# Minibinder substitutions against a Lactobacillales GNAT family N-acetyltransferase

Target sequence: MKTFKNYTQVDTEVLREIWNDILVDGVAFPGLDLYSSAAFEIKLAAYDQVDVLLVDDQIAGYYLIKANNEGRASHIANGTYAVNKAFRGQGLINDLVANSIETAKMHGFRGIQFNAVVVENKAAIHTYEKFGFEIVGTIPGGFQVKDGRYVDMHIMYLDLTKTNP

Starting binder: DDEASEDELERLLRQLRRAENSDDANSAAGQAAIRRLRRKMRAFIRRNGEEEAVRLLERLRRRRQ

This is the structural model for those sequences.
């Protein structure tokens, strides 16, 4: 059974482990340094919303929503999705993206922007396009993967002012 | 000033944890309280900077050992 709940402080360590696993993979998240417990708690506290996906009462993944930029550009959200490696391959990214779109609308965002979608991540791109995200730009060599190669990354965007439930 | 900021962070974290652990946390009123406290926490982090907020939290954790 899949359910969403708000992040609470007791979830921090599991969410940190999931995030750090993805950083170790070195192919999707751009950060180089693993998060300590304190640094991750502060990171999560800075977001407008963090929602946790439970599958049979286990943390299977989560998403984070914040303004992508400040001030005059703060009406566009940035979304980040993390799936627990034990739950990968079950299509849970679909649940995370779908719920995050509703959350972004609830917060009054006019759009959602992804800044660094590695072009080799075909599955994620396919999922995002299914939800109506479009590639609006490509940065050549914008992401260095763990093996040292510089690969292209997409900027993707969903216009929430034109989407219907 | 470090001490004042540390005290503010401590109060915010305590209030947020209490709101999250409350029996009515899932109610409309409970969720509104949690959202208000998260907004205060974001403002604190914005004023102090993320690195400083981490340093303050680390100090608070050592104090509680």
């Amino acid at each position: 059974m899949k359910t969403f709940k708000n992040y609470t402080q007791v979830d921090t360590e599991v969410l940190r482990e999931i995030w750090n696993d993805i950083l170790v993979d070195g192919v999707a998240f751009p950060g180089l340094d693993l998060y300590s417990s304190a640094a991750f708690e502060i990171k999560l506290a800075a977001y407008d919303q963090v929602d946790v996906l439970l599958v049979d009462d286990q943390i299977a993944g989560y998403y984070l929503i914040k303004a992508n930029n400040e001030g005059r550009a703060s009406h566009i959200a940035n979304g980040t999705y993390a799936v627990n490696k034990a739950f990968r391959g079950q299509g849970l990214i679909n649940d995370l993206v779908a719920n995050s779109i509703e959350t972004a609308k609830m917060h009054g965002f006019r759009g959602i922007q992804f800044n660094a979608v590695v072009v080799e991540n075909k599955a994620a791109i396919h999922t995002y396009e299914k939800f109506g995200f479009e590639i609006v730009g490509t940065i050549p060599g914008g992401f260095q993967v763990k093996d040292g190669r510089y690969v292209d990354m997409h900027i993707m965007y969903l216009d929430l002012t034109k989407t219907n439930p | 000033d470090d001490e004042a900021s540390e005290d503010e962070l401590e109060r915010l974290l305590r209030q947020l944890r209490r709101a999250e652990n409350s029996d009515d946390a899932n109610s409309a009123a409970g969720q509104a309280a949690i959202r208000r406290l998260r907004r205060k926490m974001r403002a604190f982090i914005r004023r102090n900077g993320e690195e400083e907020a981490v340093r303050l939290l680390e100090r608070l954790r050592r104090r509680r050992q």

All structures and binding effects described here were computed, and none was measured.

## Around target Glu41 and Tyr7

The mutant p.Glu20Gln + p.Leu57Asn was predicted to bind more tightly than the starting binder and became the parent sequence. Like the leucine, binder Asn57 lay against target Ala38 and Ile42, but its amide added hydrogen bonds to the target's Glu41 and Ala38 backbone. Binder residue 20 moved from target Thr8 and Gln9 to Tyr7. Either substitution could have supplied the gain.

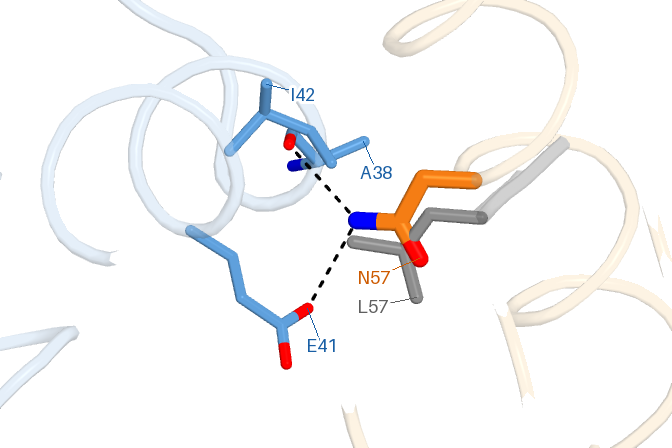
Binder p.Leu57Asn beside target Ala38, Glu41 and Ile42, with the old side chain gray, the new one orange and target residues blue. These views use one predicted model apiece and draw its polar contacts as dashes; the description keeps to bonds found in a majority of the models.

With p.Arg38Met + p.Met41Ile + p.Arg42Val, the binder scored below the parent sequence. The new side chains all touched target Ala45 or Ala46, but the arginines' contact with target Tyr7 and their hydrogen bond and salt bridge to target Asp48 disappeared. Nonpolar packing apparently did not compensate.

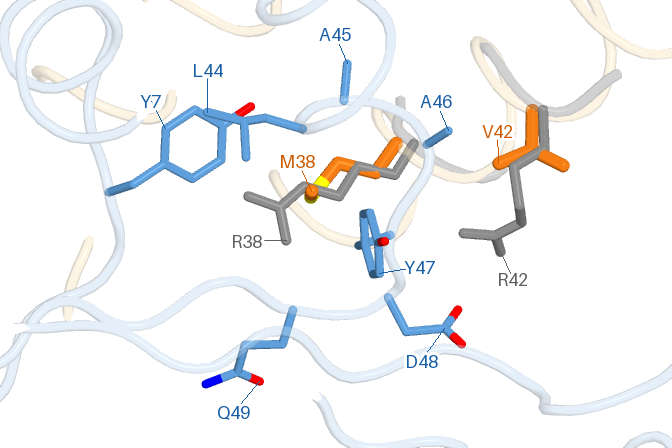
Binder p.Arg38Met and p.Arg42Val near target Tyr7, Ala45, Ala46 and Asp48.

The pair p.Leu13Ile + p.Glu58Pro came out far behind in the prediction. The original residues had touched target Glu41 and Ala38, respectively, but the mutant could not be placed reliably. Proline, which lacks a backbone hydrogen-bond donor, may have disrupted binder helix 3.

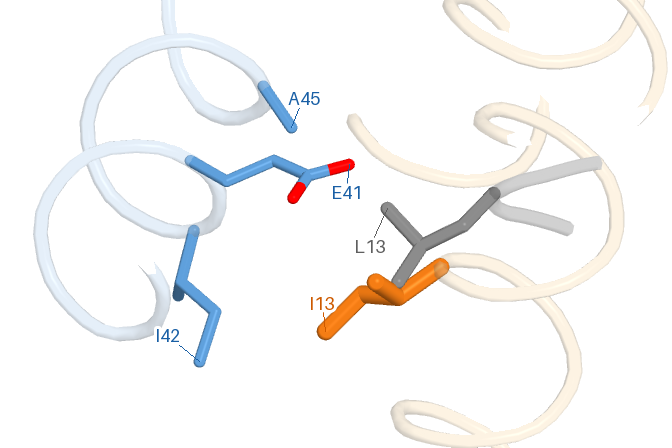
Binder p.Leu13Ile with target Glu41, Ile42 and Ala45.

Combining p.Ile45Thr + p.Ala53Gly + p.Arg61Val made binding much less likely, by the model, and gave no dependable structure of the complex. Binder Ile45 had rested on target Ile42, and binder Arg61 had paired with target Glu41. Reduced nonpolar surface, lost charge and a helix loosened by glycine were all possible causes.

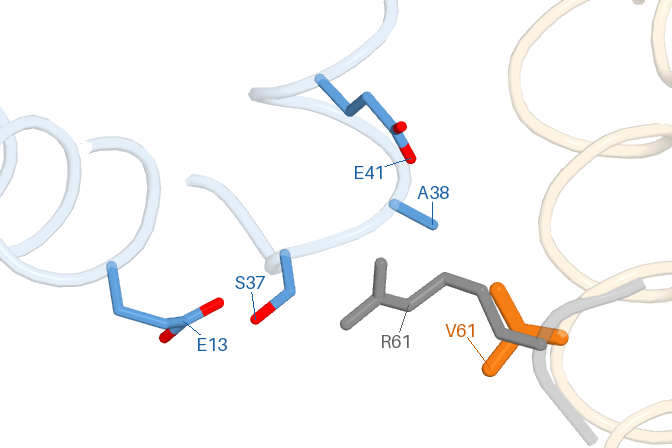
Binder p.Arg61Val near target Ser37, Ala38 and Glu41.

## Around target Ala45

The mutant p.Arg38Asn + p.Met41Asn + p.Ala53Ile scored far below the parent sequence. Binder Ile53 reached target Ile42 more fully, but the short Asn38 lost the arginine's contacts with the target's Tyr7 and Asp48 backbone. Binder Asn41 set a polar amide against target Ala45, probably a poor match for a methyl group.

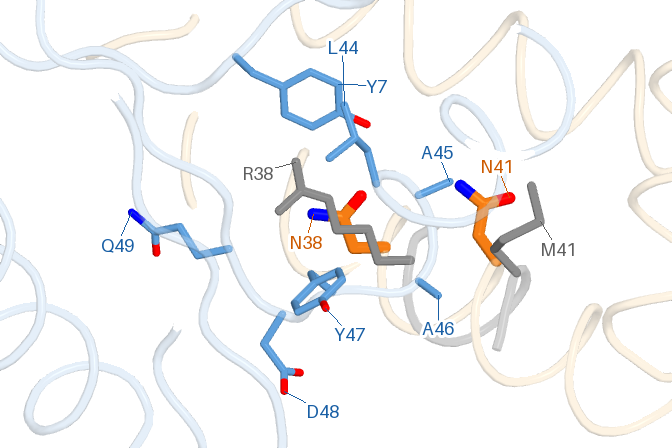
Binder p.Arg38Asn and p.Met41Asn beside target Tyr7, Ala45 and Asp48.

Together, p.Leu13Met + p.Arg38Lys + p.Met41Pro were predicted to be very harmful. Binder Met13 shifted from target Glu41 to Ala45, and binder Lys38 bonded to the target's Tyr47 backbone. Binder residues 16 and 41 both left target Ala45, perhaps because proline distorted helix 2.

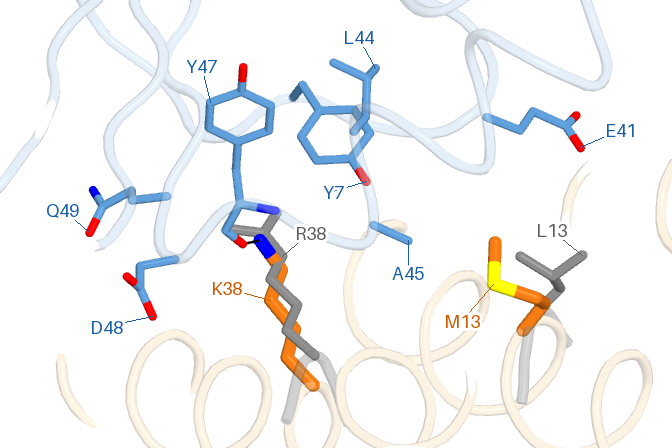
Binder p.Arg38Lys and p.Leu13Met with target Glu41, Ala45 and Tyr47.

A binder carrying p.Gln20Met + p.Met41Val was predicted to bind more weakly. The two positions kept their target partners, Tyr7 and Ala45, while binder Leu13 lost target Glu41. These contacts explained little, although valine's poor fit to helices may have mattered.

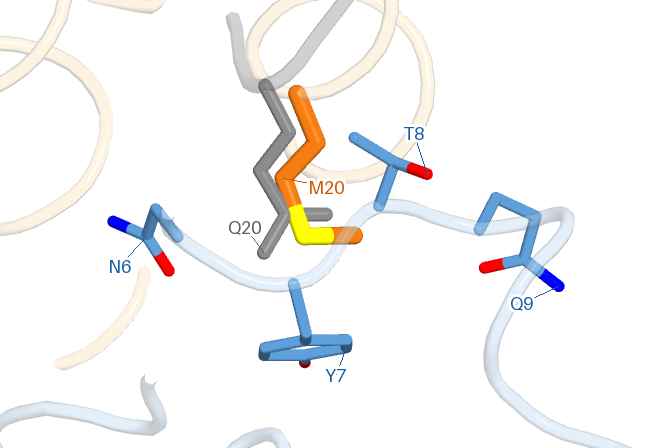
Binder p.Gln20Met near target Tyr7, Thr8 and Gln9.

## Target Ile42 and the edges of the site

The mutant p.Arg17Tyr + p.Arg35Leu + p.Glu50Phe came out ahead in the prediction and became the parent sequence. Where binder Glu50 had made no lasting contact, Phe50 lay against target Tyr35, Ala39, Ile42 and Lys43, a surface suited to a large nonpolar ring. Binder Tyr17 replaced a salt bridge to target Glu41 with packing and a hydrogen bond, while staying on target Gln9. Binder Leu35 kept target His107 and added Asp48, which also paired with binder Arg39. The substitutions' separate contributions were unresolved.

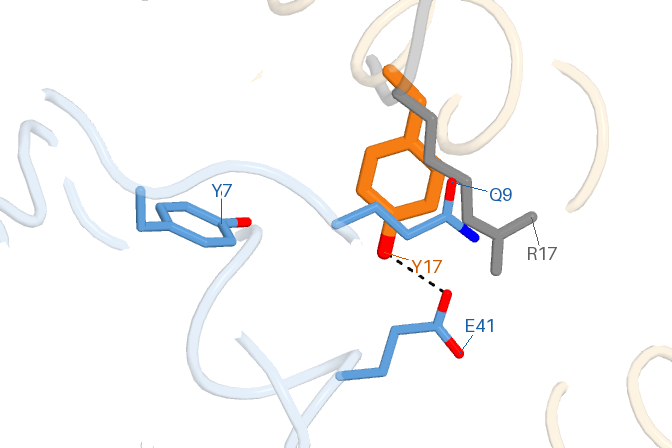
Binder p.Arg17Tyr beside target Tyr7, Gln9 and Glu41.

With p.Leu9His + p.Leu13Phe + p.Leu16Phe, predicted binding was much weaker. Binder His9 only grazed target Ile42, Phe13 moved from target Glu41 to Ile42 and Ala45, and Phe16 left target Ala45 for Tyr7. Binder Tyr17 lost target Glu41, suggesting that the rings fitted less well beneath helix 1 than the leucines had.

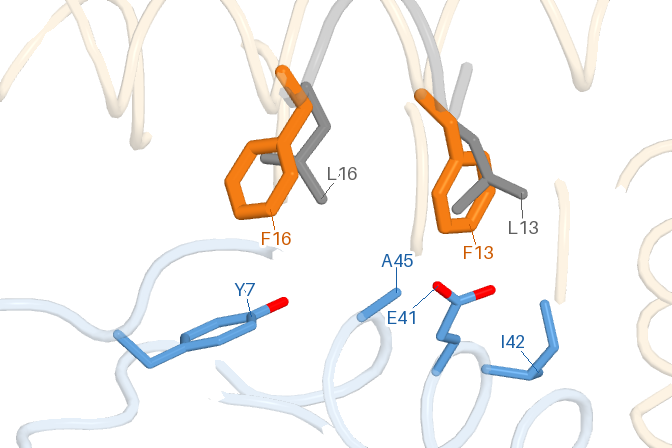
Binder p.Leu13Phe and p.Leu16Phe with target Tyr7, Glu41, Ile42 and Ala45.

The substitutions p.Leu16Val + p.Leu35Thr were predicted to be harmful. Binder Val16 no longer held target Ala45, and binder Thr35 kept target His107 but lost Asp48. The shorter side chains probably lacked reach, and binder Arg39 also lost its salt bridge.

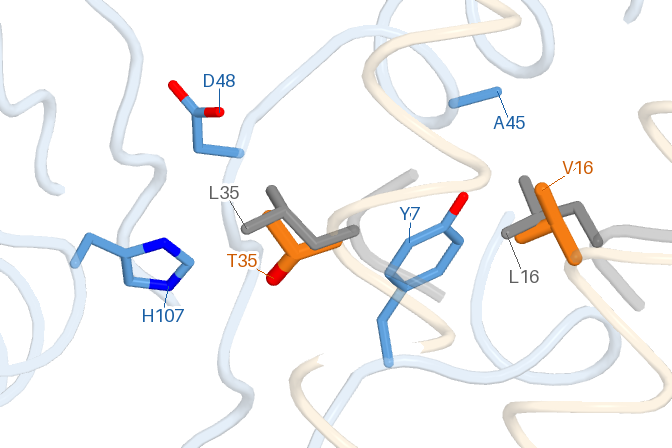
Binder p.Leu35Thr and p.Leu16Val near target Ala45, Asp48 and His107.

The mutant p.Arg38Glu + p.Phe50Leu was far less likely to bind, by the model. The binder shifted, and its Leu50 retained only target Ile42 from the patch the ring had covered. Binder Glu38 gave up the arginine's packing on target Tyr7, Ala45 and Tyr47, possibly repelled by nearby Asp48 on the target.

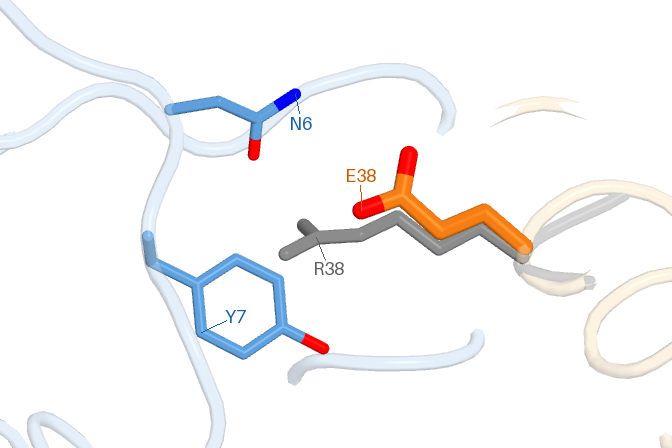
Binder p.Arg38Glu near target Asn6 and Tyr7, with the old binder laid onto the new pose.

## Target Glu41 and its neighbours

For p.Met41Trp + p.Glu58Gly + p.Arg64Ala, the prediction was much weaker binding. Binder Trp41 kept target Ala45 but traded Ala46 for Ile42, from which binder Leu9 withdrew, perhaps through crowding. Binder Ala64 could not keep the salt bridge to target Glu41. Binder position 58 still only brushed target Ala38, though glycine may have destabilized its helix.

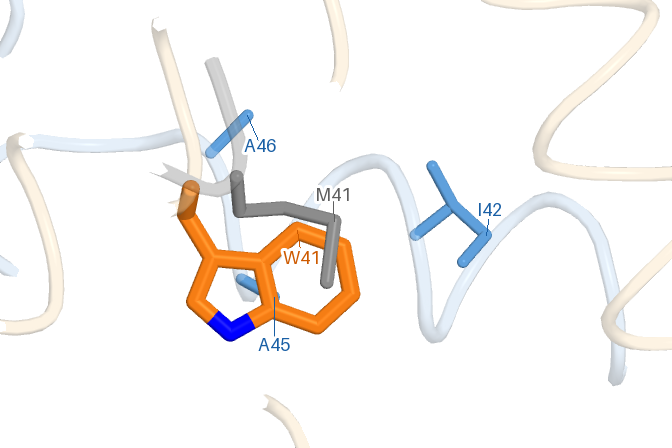
Binder p.Met41Trp beside target Ile42, Ala45 and Ala46.

The pair p.Arg61Ile + p.Arg64Asn was predicted to be harmless, scoring about level with the parent sequence, which was retained. Both positions lost their salt bridges to target Glu41, while binder Ile61 stayed on target Ala38. Those charge pairs therefore seemed dispensable in this background.

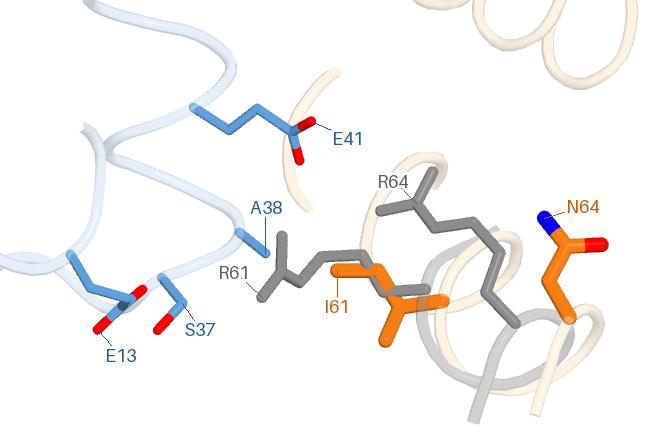
Binder p.Arg61Ile and p.Arg64Asn with target Ser37, Ala38 and Glu41.

Introducing p.Phe50Asp + p.Asn57Tyr put the binder far behind in the prediction. Binder Asp50, small and charged, lost the whole patch around target Ile42. Binder Tyr57 still bonded to target Glu41 but not to the target's Ala38 backbone, and its bulk may explain why binder Tyr17 left that glutamate.

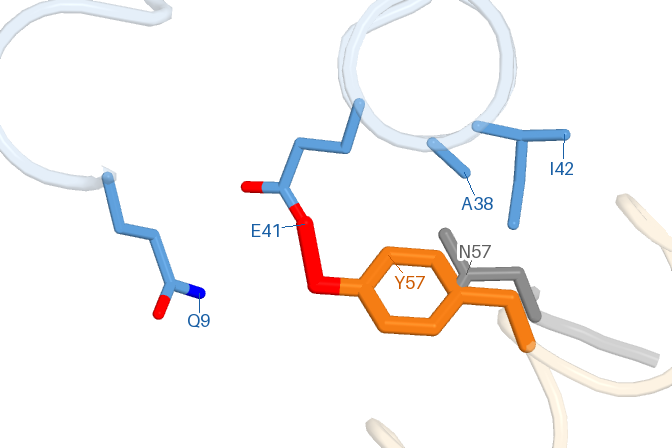
Binder p.Asn57Tyr near target Ala38, Glu41 and Ile42.

The mutant p.Leu13Arg + p.Arg39Val scored far below the parent sequence. Binder Arg13 formed a salt bridge to target Glu41 in place of leucine's packing, but binder Tyr17 lost its hold there, and Val39 gave up the bridge to target Asp48. The new charge pair apparently could not repay those losses.

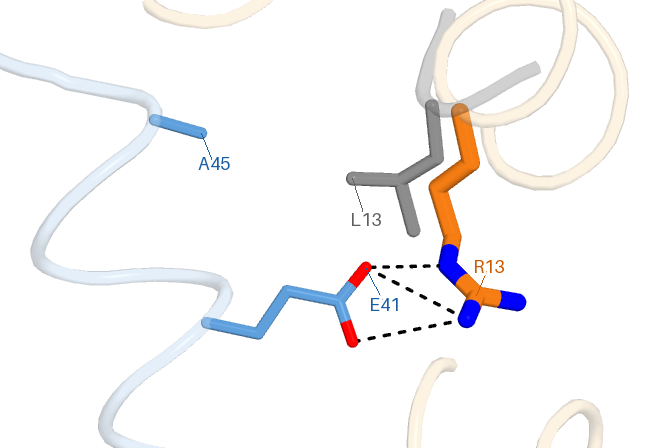
Binder p.Leu13Arg beside target Glu41 and Ala45.

## From target Ala45 to Asp48

With p.Gln20Glu + p.Leu35Arg + p.Met41Val, the design was less likely to bind, by the model. Binder position 20 remained peripheral, Arg35 lost leucine's contact with target Asp48, and Val41 no longer reached target Ala46. Binder Tyr17 also left target Glu41, so several losses may have added up.

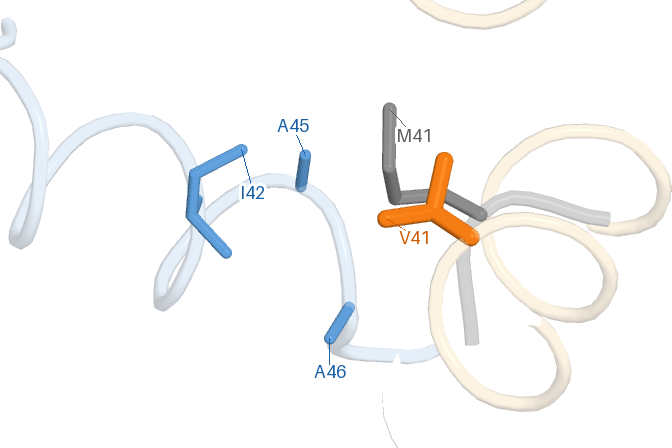
Binder p.Met41Val with target Ile42, Ala45 and Ala46.

The combination p.Arg38His + p.Arg61Lys came out about even in the prediction and was not carried forward. Binder His38 preserved packing on target Tyr7, Ala45 and Tyr47 and added hydrogen bonds to the target backbone, while Lys61 kept the bridge to target Glu41. The new bonds may have offset binder Arg39's lost pairing with target Asp48.

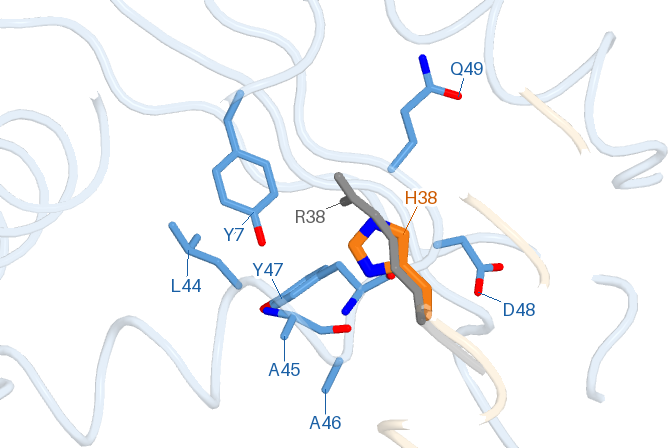
Binder p.Arg38His near target Tyr7, Ala45, Tyr47 and Asp48.

The mutant p.Tyr17His + p.Arg38Lys + p.Val54Ile scored about the same as the parent sequence, which stayed unchanged. Binder His17 left target Glu41 and hydrogen-bonded to target Gln9, while binder Lys38 bonded to the backbone of target Leu44 and Tyr47. Binder Ile54 kept target Ala39 but lost Ala38 and Ile42. Gains and losses seemed to balance.

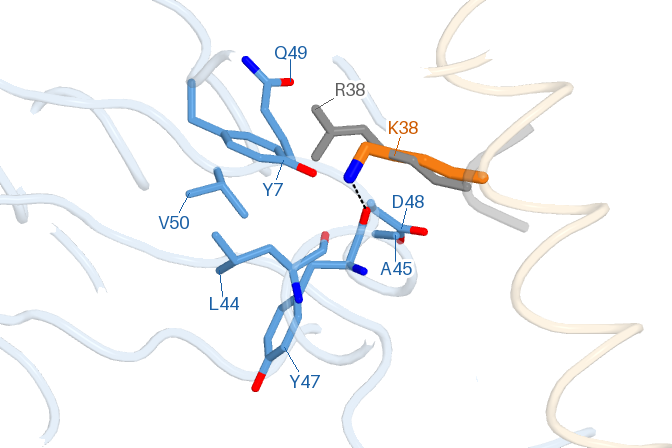
Binder p.Arg38Lys beside target Leu44, Tyr47 and Asp48.

## The whole interface

The best design carried p.Arg17Tyr + p.Glu20Gln + p.Arg35Leu + p.Glu50Phe + p.Leu57Asn. It scored far above the starting binder, with a confidently predicted interface.

Final binder: DDEASEDELERLLRQLYRAQNSDDANSAAGQAAILRLRRKMRAFIRRNGFEEAVRLNERLRRRRQ

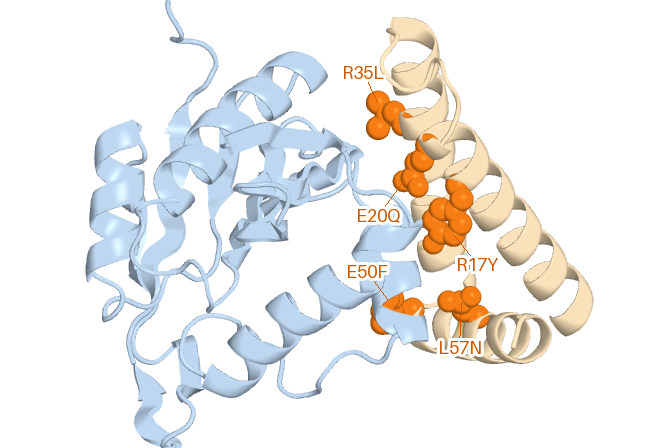
The final complex, with the target pale blue, the binder pale orange and side chains that differ from the start as orange spheres.

Because substitutions always came in groups, preferences at single positions remain inferences. The predictions favored an aromatic ring at binder position 50, covering target Tyr35, Ala39, Ile42 and Lys43. Around target Glu41, they favored neutral hydrogen-bond donors: a compact Asn at binder position 57 and Tyr at 17, where His was also tolerated. Nonpolar packing came from binder Leu9, Leu13, Leu16, Met41, Ile45 and Val54 along the target helix from Ala38 to Ala46, and from binder Leu35 against target Asp48 and His107.

Binder position 38 suited Arg, His or Lys, which could reach target Tyr47. The salt bridges from binder Arg39, Arg61 and Arg64 could be lost without evident predicted cost. The predictions disfavored mutants that put proline or glycine in the binder's helices, acids at 38 or 50, rings in place of the contacting leucines of helix 1, or shorter side chains at 16, 35 and 41.